Side-chain replacements in an antibody Fv modelled against a sulfurtransferase

Sulfurtransferase target: MNNLNADFHVARDTEGYLIDPTDWNELVAAQLAAEEGIELSEVYWPLLRFMRDAWTTNHIAPDVRHVLDFLVSEQGFDKKTAKQQLYKLFPYGYVKQACKIAGMQRPRVWSTG

Starting Fv: VH: QVQLVQSGAEVKKPGSSVKVSCKASGYSFADFWIHWVRQAPGQGLEWMGEIYPGSGFTDYNQRFKGRVTITADESTSTAYMELSSLRSEDTAVYYCARGDEDIPLALVIWGQGTLVTVSS VL: DIVMTQTPLSLSVTPGQPASISCRSSQSLLFIPNITLLHWYLQKPGQSPQLLIYEVSNRFSGVPDRFSGSGSGTDFTLKISRVEAEDVGVYYCMQSVEPPYTFGQGTKLEIK

Predicted complex (target, then binder):
């Protein structure tokens, strides 16, 4: 019998992002999503795996264009409304929700102002 | 303080181009969609298109097909809208606008507007 | 494209009296359960548009509670319970369910 307290013990920054992306697994993803009020139904997992594969290969978060292209080409999303369809999955946006749940560090590019 | 500050008013001849700038400050420029909206004198608001500066991904209102180009320069945190083959009916105030982190699909932060006048 | 139709296009209101503006869309603005992407903006004379109400009924920060929004599906209403001189301007509804994002024609509010 698994101890319920062992479900989620990974290092997080003050905004809730994983400090070490290699700590990610599907249980961690479900916990991160639950904190965002999201239940990871079957539609989420192909996207999350795509993002994880891109991160593992390139060591950077995939940009939103590649995510939108994936959704259209591989998941049958309508090209005209793919951005809106992405926001249906992550109502508060790609960086704040999708990147966090996929176990990526917050992208480091910032406006100087 | 999140701000969008636009370039100054321009007077252009028909057939020429105009490029309006929108300098962003106070936030992570690459991570928010920048929209362009115009308003002809005495008229309503018309959405022209948008850009995600981190990737350069753009989406345009087909009404402006082939005449509008939206770009972004991350190094200066500045978005641009260029409208070519100008006509007198392109005389308008041009706004840039951005969503908010908690309201990403509304236009929350607006630039001050840039008047572009197209006249012979 | 989603067509947004406002009525009336012009209002003249005595200070302290209520005002009501209707916005109809050519298709439903329901985005996901409990989120409908219909927003209201006020453009005061000489100013940029400013957000008043987002997602039908939520007042944006700093917006007085005399402003309220309601509606669902394709029919929406902005109400001002007691019009004040500072409320003068043009009111726009806007949808962001799908591009191109579209605005209503605007409703000009004036004081009698």
């Amino acid at each position: 019998m698994n101890n319920l307290n062992a479900d989620f013990h990974v290092a997080r920054d003050t905004e809730g992002y994983l400090i070490d992306p290699t700590d990610w697994n599907e249980l961690v993803a479900a916990q991160l999503a639950a904190e965002e009020g999201i239940e990871l139904s079957e539609v989420y997992w192909p996207l999350l795996r795509f993002m994880r594969d891109a991160w593992t290969t390139n060591h950077i978060a995939p940009d939103v264009r590649h995510v939108l292209d994936f959704l259209v080409s591989e998941q049958g999303f309508d090209k005209k409304t793919a951005k809106q369809q992405l926001y249906k999955l992550f109502p508060y946006g790609y960086v704040k929700q999708a990147c966090k749940i996929a176990g990526m560090q917050r992208p480091r590019v910032w406006s100087t102002g | 303080q999140v701000q969008l500050v636009q370039s100054g008013a321009e007077v252009k001849k028909p057939g020429s181009s105009v490029k309006v700038s929108c300098k962003a400050s106070g936030y992570s420029f690459a991570d928010f969609w920048i929209h362009w909206v115009r308003q002809a004198p005495g008229q309503g608001l018309e959405w022209m298109g948008e850009i995600y500066p981190g990737s350069g991904f753009t989406d345009y209102n087909q009404r402006f097909k082939g005449r509008v180009t939206i770009t972004a320069d991350e190094s200066t945190s500045t978005a641009y809208m260029e409208l070519s083959s100008l006509r007198s009916e392109d005389t308008a105030v041009y706004y840039c606008a951005r969503g908010d982190e908690d309201i990403p699909l509304a236009l929350v932060i607006w630039g001050q507007g840039t008047l572009v006048t197209v006249s012979s | 494209d989603i067509v947004m139709t406002q009525t009336p296009l012009s209002l003249s209101v005595t200070p302290g009296q209520p005002a009501s503006i209707s916005c109809r869309s050519s298709q439903s603005l329901l985005f996901i359960p409990n989120i409908t992407l219909l927003h209201w903006y006020l453009q005061k004379p000489g100013q940029s548009p400013q957000l008043l109400i987002y997602e039908v009924s939520n007042r944006f920060s700093g917006v007085p509670d005399r402003f309220s929004g309601s509606g669902s599906g394709t029919d929406f209403t902005l109400k001002i319970s007691r019009v004040e001189a500072e409320d003068v301007g043009v009111y726009y509804c806007m949808q962001s369910v799908e591009p191109p994002y579209t605005f209503g024609q605007g409703t000009k509010l004036e004081i009698k």

The site is largely helical and mixes basic residues (R65, K83, K88, K96) with nonpolar and aromatic ones (V64, L68, Y87, P91). Antibody residues are prefixed HC (heavy chain) or LC (light chain), target residues have no prefix, and numbering is sequential along each chain. Initially, CDR-H2 lies against D63 to L68, CDR-H3 meets Y87 and K96, and the light chain covers K83 to P91.

All structures and binding effects described here are inferred by computation, not observed in experiments. Each trial modifies the template, meaning the best design up to that point.

Trial 1 combines HC Y27S with HC W33Y and underperforms the starting Fv in silico. In the template, HC W33 rests against K83, while HC Y27 has no stable target contact. The variant cannot be placed reliably, so a smaller ring beside K83 and an altered CDR-H1 shape both remain possible causes.

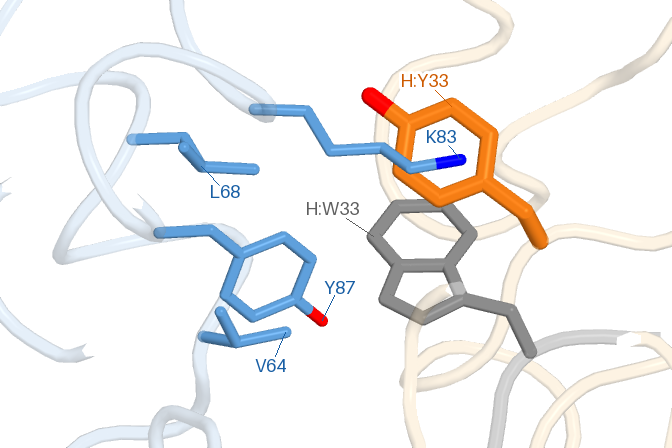
HC W33Y is shown with V64, L68, K83 and Y87, with the old side chain gray, the new one orange and target residues blue. Here and below, any dashes link polar atoms that lie close in one sampled model; the text follows the consensus of the predictions, so the two can differ.

In trial 2, LC V97T and LC E98Q together underperform in silico. Both original residues graze Q84, and LC E98 also brushes K80 and T81. Removing a negative charge near K80 may matter, but these faint contacts explain little, and the variant's binding mode is uncertain.

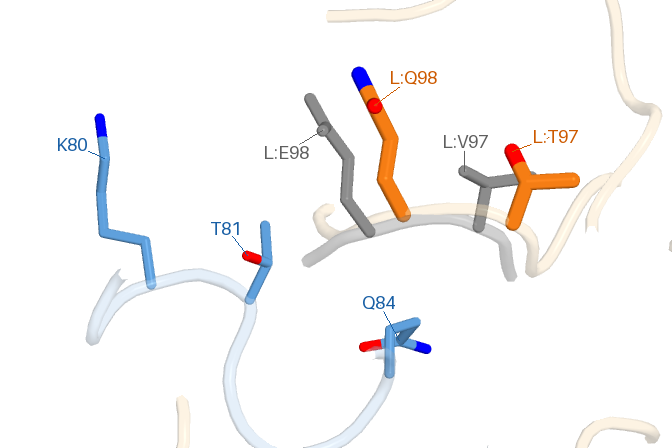
LC V97T and LC E98Q are shown with K80, T81 and Q84.

HC D102Y, in trial 3, underperforms the template in silico. The aspartate forms a salt bridge with K96, which a bulky, neutral tyrosine cannot reproduce. That loss is a plausible cause, although no dependable complex emerges to confirm it.

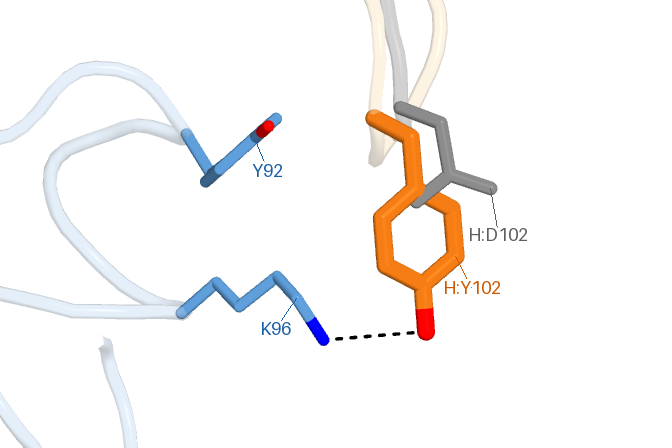
HC D102Y is shown with Y92 and K96.

Trial 4 makes LC Y101F, which underperforms in silico. The tyrosine hydrogen-bonds to K83 and Q84 and lies against Q84, whereas the variant has no well-defined placement. Only the hydroxyl is removed, suggesting that its polar contacts matter.

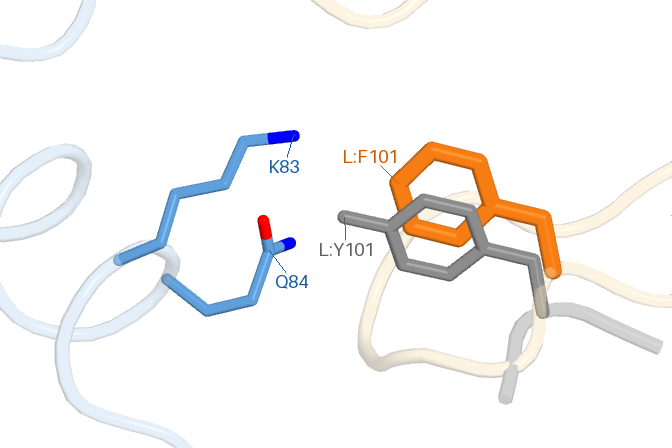
LC Y101F is shown with K83 and Q84.

Trial 5 pairs HC S55L with HC E101D, outperforms the starting Fv in silico and becomes the template. The serine touched D63; the leucine instead lies against R65, L68 and D69. The glutamate rested on K96, while the shorter aspartate hydrogen-bonds to the T112 backbone. The Fv also shifts, moving HC Y52 from V64 to L68 and the R65 backbone. Added nonpolar packing may help, but neither replacement can be credited separately.

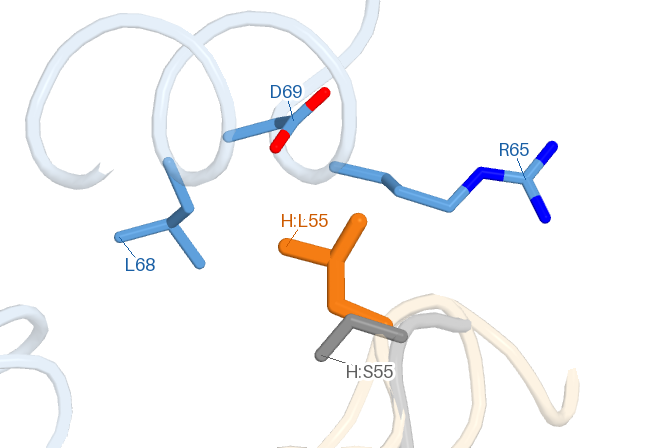
HC S55L is shown with R65, L68 and D69, with the old binder superimposed on the new pose.

With HC F57W, trial 6 outperforms in silico, and the replacement is kept. In the shifted complex, phenylalanine contacts V72 and K79. Tryptophan retains these and adds L68 and D69, so its larger ring probably covers this helical surface more fully. HC W33 also gains contact with L68 as HC L55 loses it.

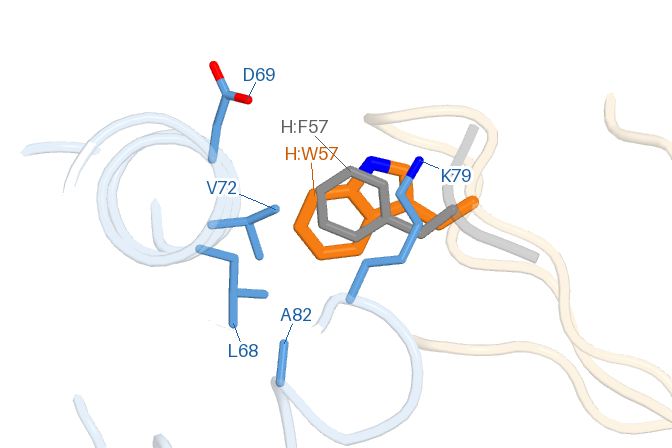
HC F57W is shown with L68, D69, V72, K79 and A82.

Trial 7, HC D31N, runs about level with the template in silico and is not adopted. The aspartate sits near the like-charged D63, whereas asparagine hydrogen-bonds to D63 and touches V64. This apparent local benefit may be offset elsewhere, since HC L105 and LC S96 lose their contacts with Q84.

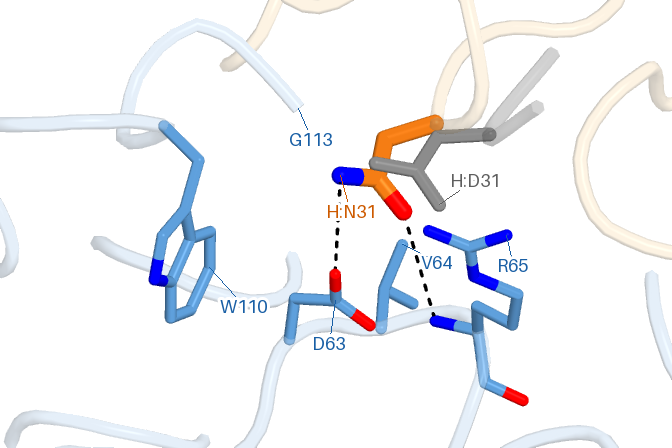
HC D31N is shown with D63, V64, R65 and W110.

LC I32L, in trial 8, performs comparably in silico, leaving the template unchanged. Either isomer sits against K88 and P91, suggesting that this patch is indifferent to where the side chain branches.

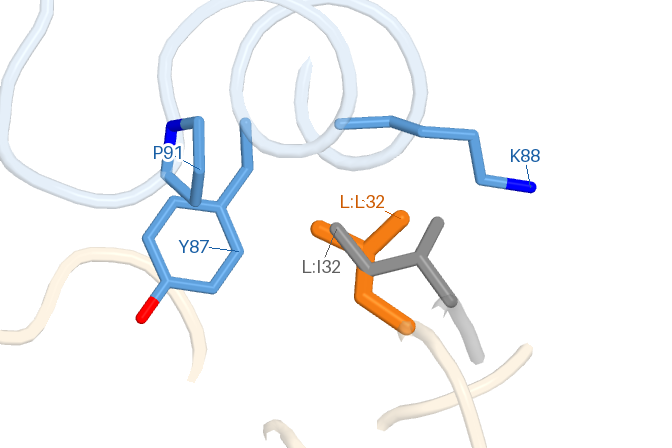
LC I32L is shown with Y87, K88 and P91.

Trial 9 introduces HC Y52F, which outperforms in silico and is carried forward. The ring keeps R65 and L68 and now also reaches V64. Without a hydroxyl to accommodate, it may settle more easily on this nonpolar patch. Elsewhere, HC W33 meets Y87 and LC E55 hydrogen-bonds to Y92, while CDR-H2 contacts with D69 and K80 lapse.

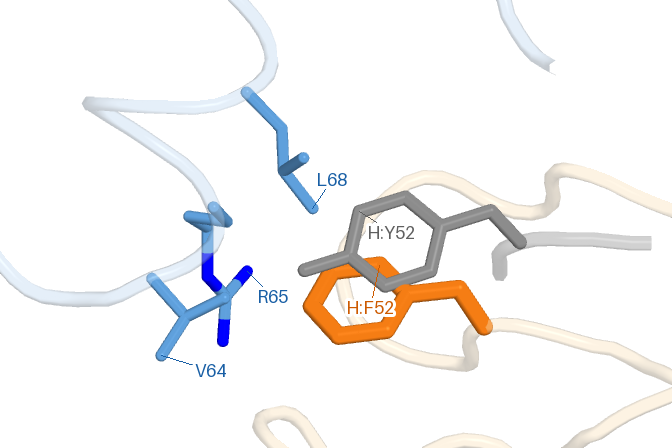
HC Y52F is shown with V64, R65 and L68.

In trial 10, LC Y101V underperforms in silico. The tyrosine's hydrogen bond to K83 disappears, and the short valine finds no lasting partner. A new salt bridge between HC D59 and K80 apparently fails to compensate. As in trial 4, the result points to the hydroxyl.

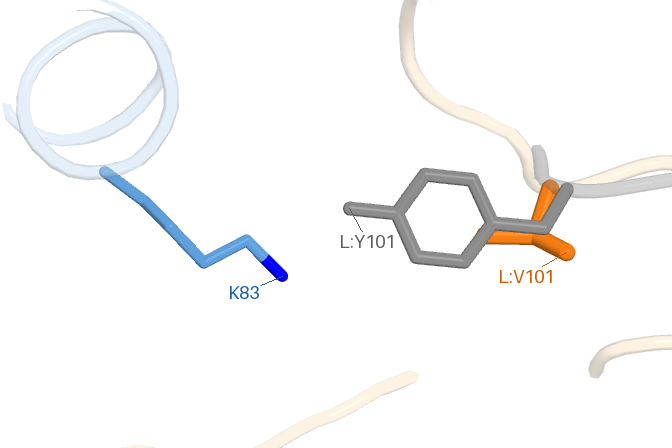
LC Y101V is shown with K83.

Trial 11 joins HC G54Q and HC L55Y and underperforms by a wide margin in silico. In the template, the glycine backbone hydrogen-bonds to R65, and the leucine contacts R65 and L68. Larger side chains could crowd this turn, but the variant yields no trustworthy structure, and their effects cannot be separated.

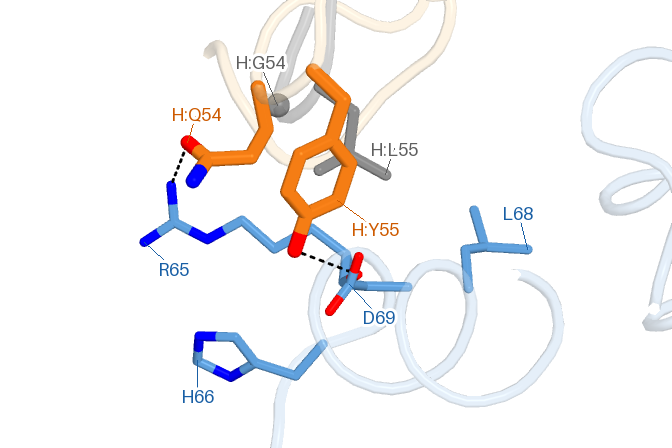
HC G54Q and HC L55Y are shown with R65, H66, L68 and D69.

HC L55I with HC L105K, in trial 12, underperforms severely in silico. The template sets HC L55 against R65 and L68, and HC L105 against Y87; the variant's placement is unresolved. Isoleucine's branching may fit poorly, or lysine may bring unwelcome positive charge to an already basic surface.

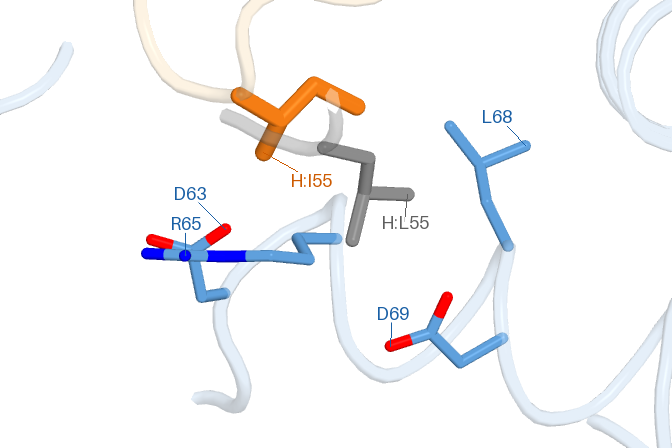
HC L55I is shown with D63, R65, L68 and D69.

Trial 13, combining HC L55G and LC I35G, greatly underperforms in silico. HC G55 only skims D63 and R65 where leucine covered R65 and L68, and LC G35 loses the isoleucine's contact with Y92. The Fv shifts, and HC F52 leaves R65 and L68. Lost packing and greater loop flexibility could both contribute.

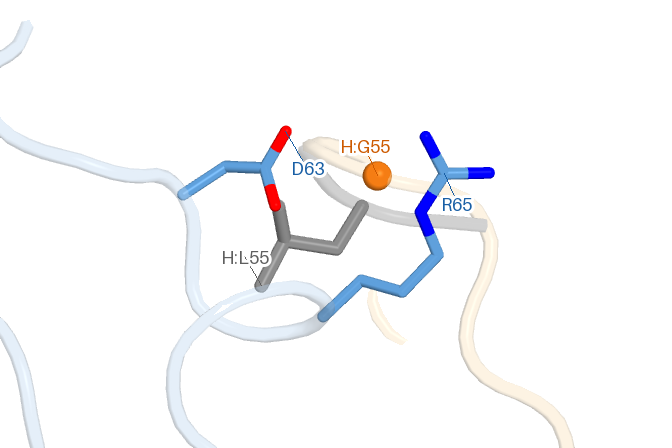
HC L55G is shown with D63 and R65, with the old binder superimposed on the new pose.

In trial 14, HC P104Y underperforms heavily in silico. Proline nestles against Y87, P91 and Y92. Tyrosine contacts Y87 and G93 and hydrogen-bonds to the Y87 backbone, but gives up P91 and Y92. HC W33 also loses Y87, and LC I35 loses Y92. Despite some new contacts, the compact, rigid proline seems the better fit.

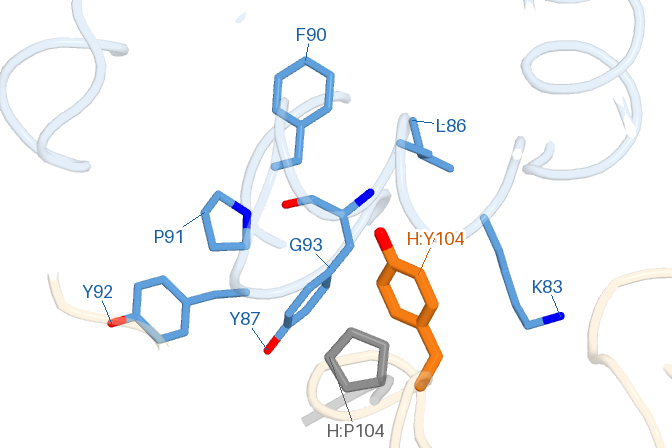
HC P104Y is shown with Y87, P91, Y92 and G93.

Trial 15 combines HC D31N with HC D100L and outperforms in silico, so both enter the template. Asparagine exchanges the like-charge pairing with D63 for a hydrogen bond, lies against D63 and V64, and bonds to the R65 backbone. HC F32 also reaches T112. Neither HC D100 nor HC L100 steadily touches the target, so any effect there is presumably indirect. Because HC D31N alone made little difference in an earlier template, the gain cannot be assigned to it alone.

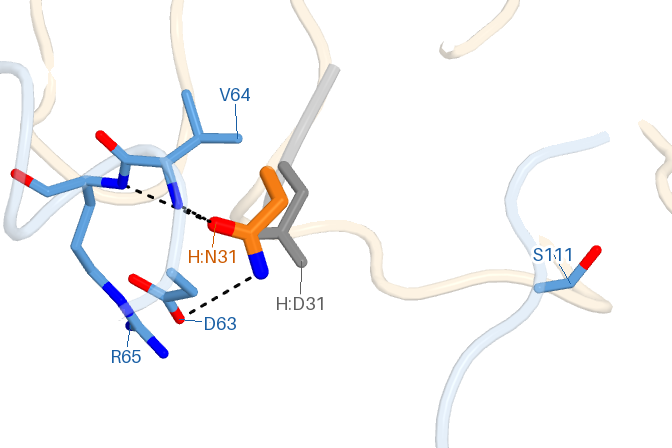
HC D31N is shown with D63, V64, R65 and S111.

Trial 16, HC Y27L, roughly matches the template in silico and is not retained. Neither side chain makes a persistent target contact, and the loss of contact between HC F32 and T112 has little apparent cost.

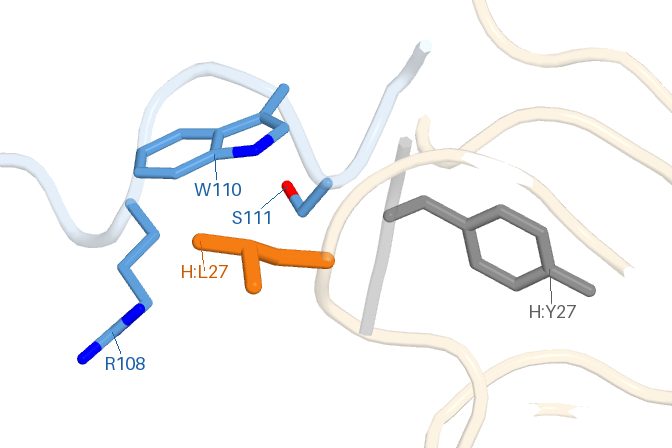
HC Y27L is shown with R108, W110 and S111.

The best design is that of trial 15, which far outperforms the starting Fv in silico and has a confidently predicted interface. It carries HC D31N, HC Y52F, HC S55L, HC F57W, HC D100L and HC E101D.

Final Fv: VH: QVQLVQSGAEVKKPGSSVKVSCKASGYSFANFWIHWVRQAPGQGLEWMGEIFPGLGWTDYNQRFKGRVTITADESTSTAYMELSSLRSEDTAVYYCARGLDDIPLALVIWGQGTLVTVSS VL: DIVMTQTPLSLSVTPGQPASISCRSSQSLLFIPNITLLHWYLQKPGQSPQLLIYEVSNRFSGVPDRFSGSGSGTDFTLKISRVEAEDVGVYYCMQSVEPPYTFGQGTKLEIK

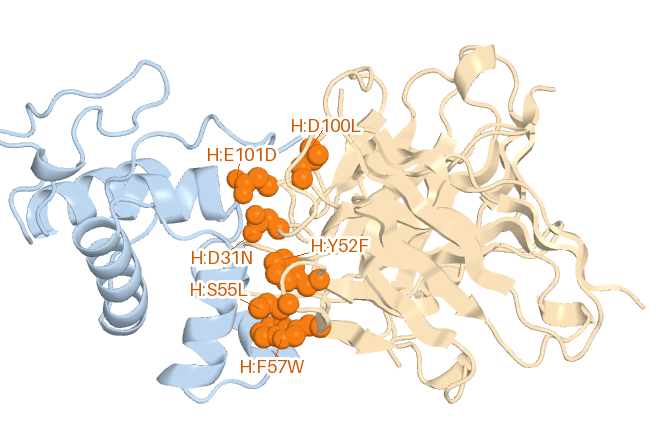
The final complex is shown with the target pale blue, the binder pale orange and side chains that differ from the start as orange spheres.

The predictions favor nonpolar coverage of V64, R65, L68 and V72, supplied by HC F52, HC W57 and, on evidence from paired replacements only, HC L55. The patch around Y87, K88, P91 and Y92 suits a compact HC P104 alongside hydrophobic HC L105, LC F31, LC I35 and either isoleucine or leucine at LC 32. Between these patches, K83 is met by the ring of HC W33, the charge of HC E50 and the hydroxyl of LC Y101. The preferred model also places neutral HC N31 beside D63, acidic HC E74 beside R65, and HC D101 against the backbone of Y94 to K96. The predictions disfavor removing the LC Y101 hydroxyl and placing tyrosine at HC 102 or HC 104. Less conclusively, they argue against bulk at HC 54 and HC 55, glycine at packing positions and positive charge at HC 105.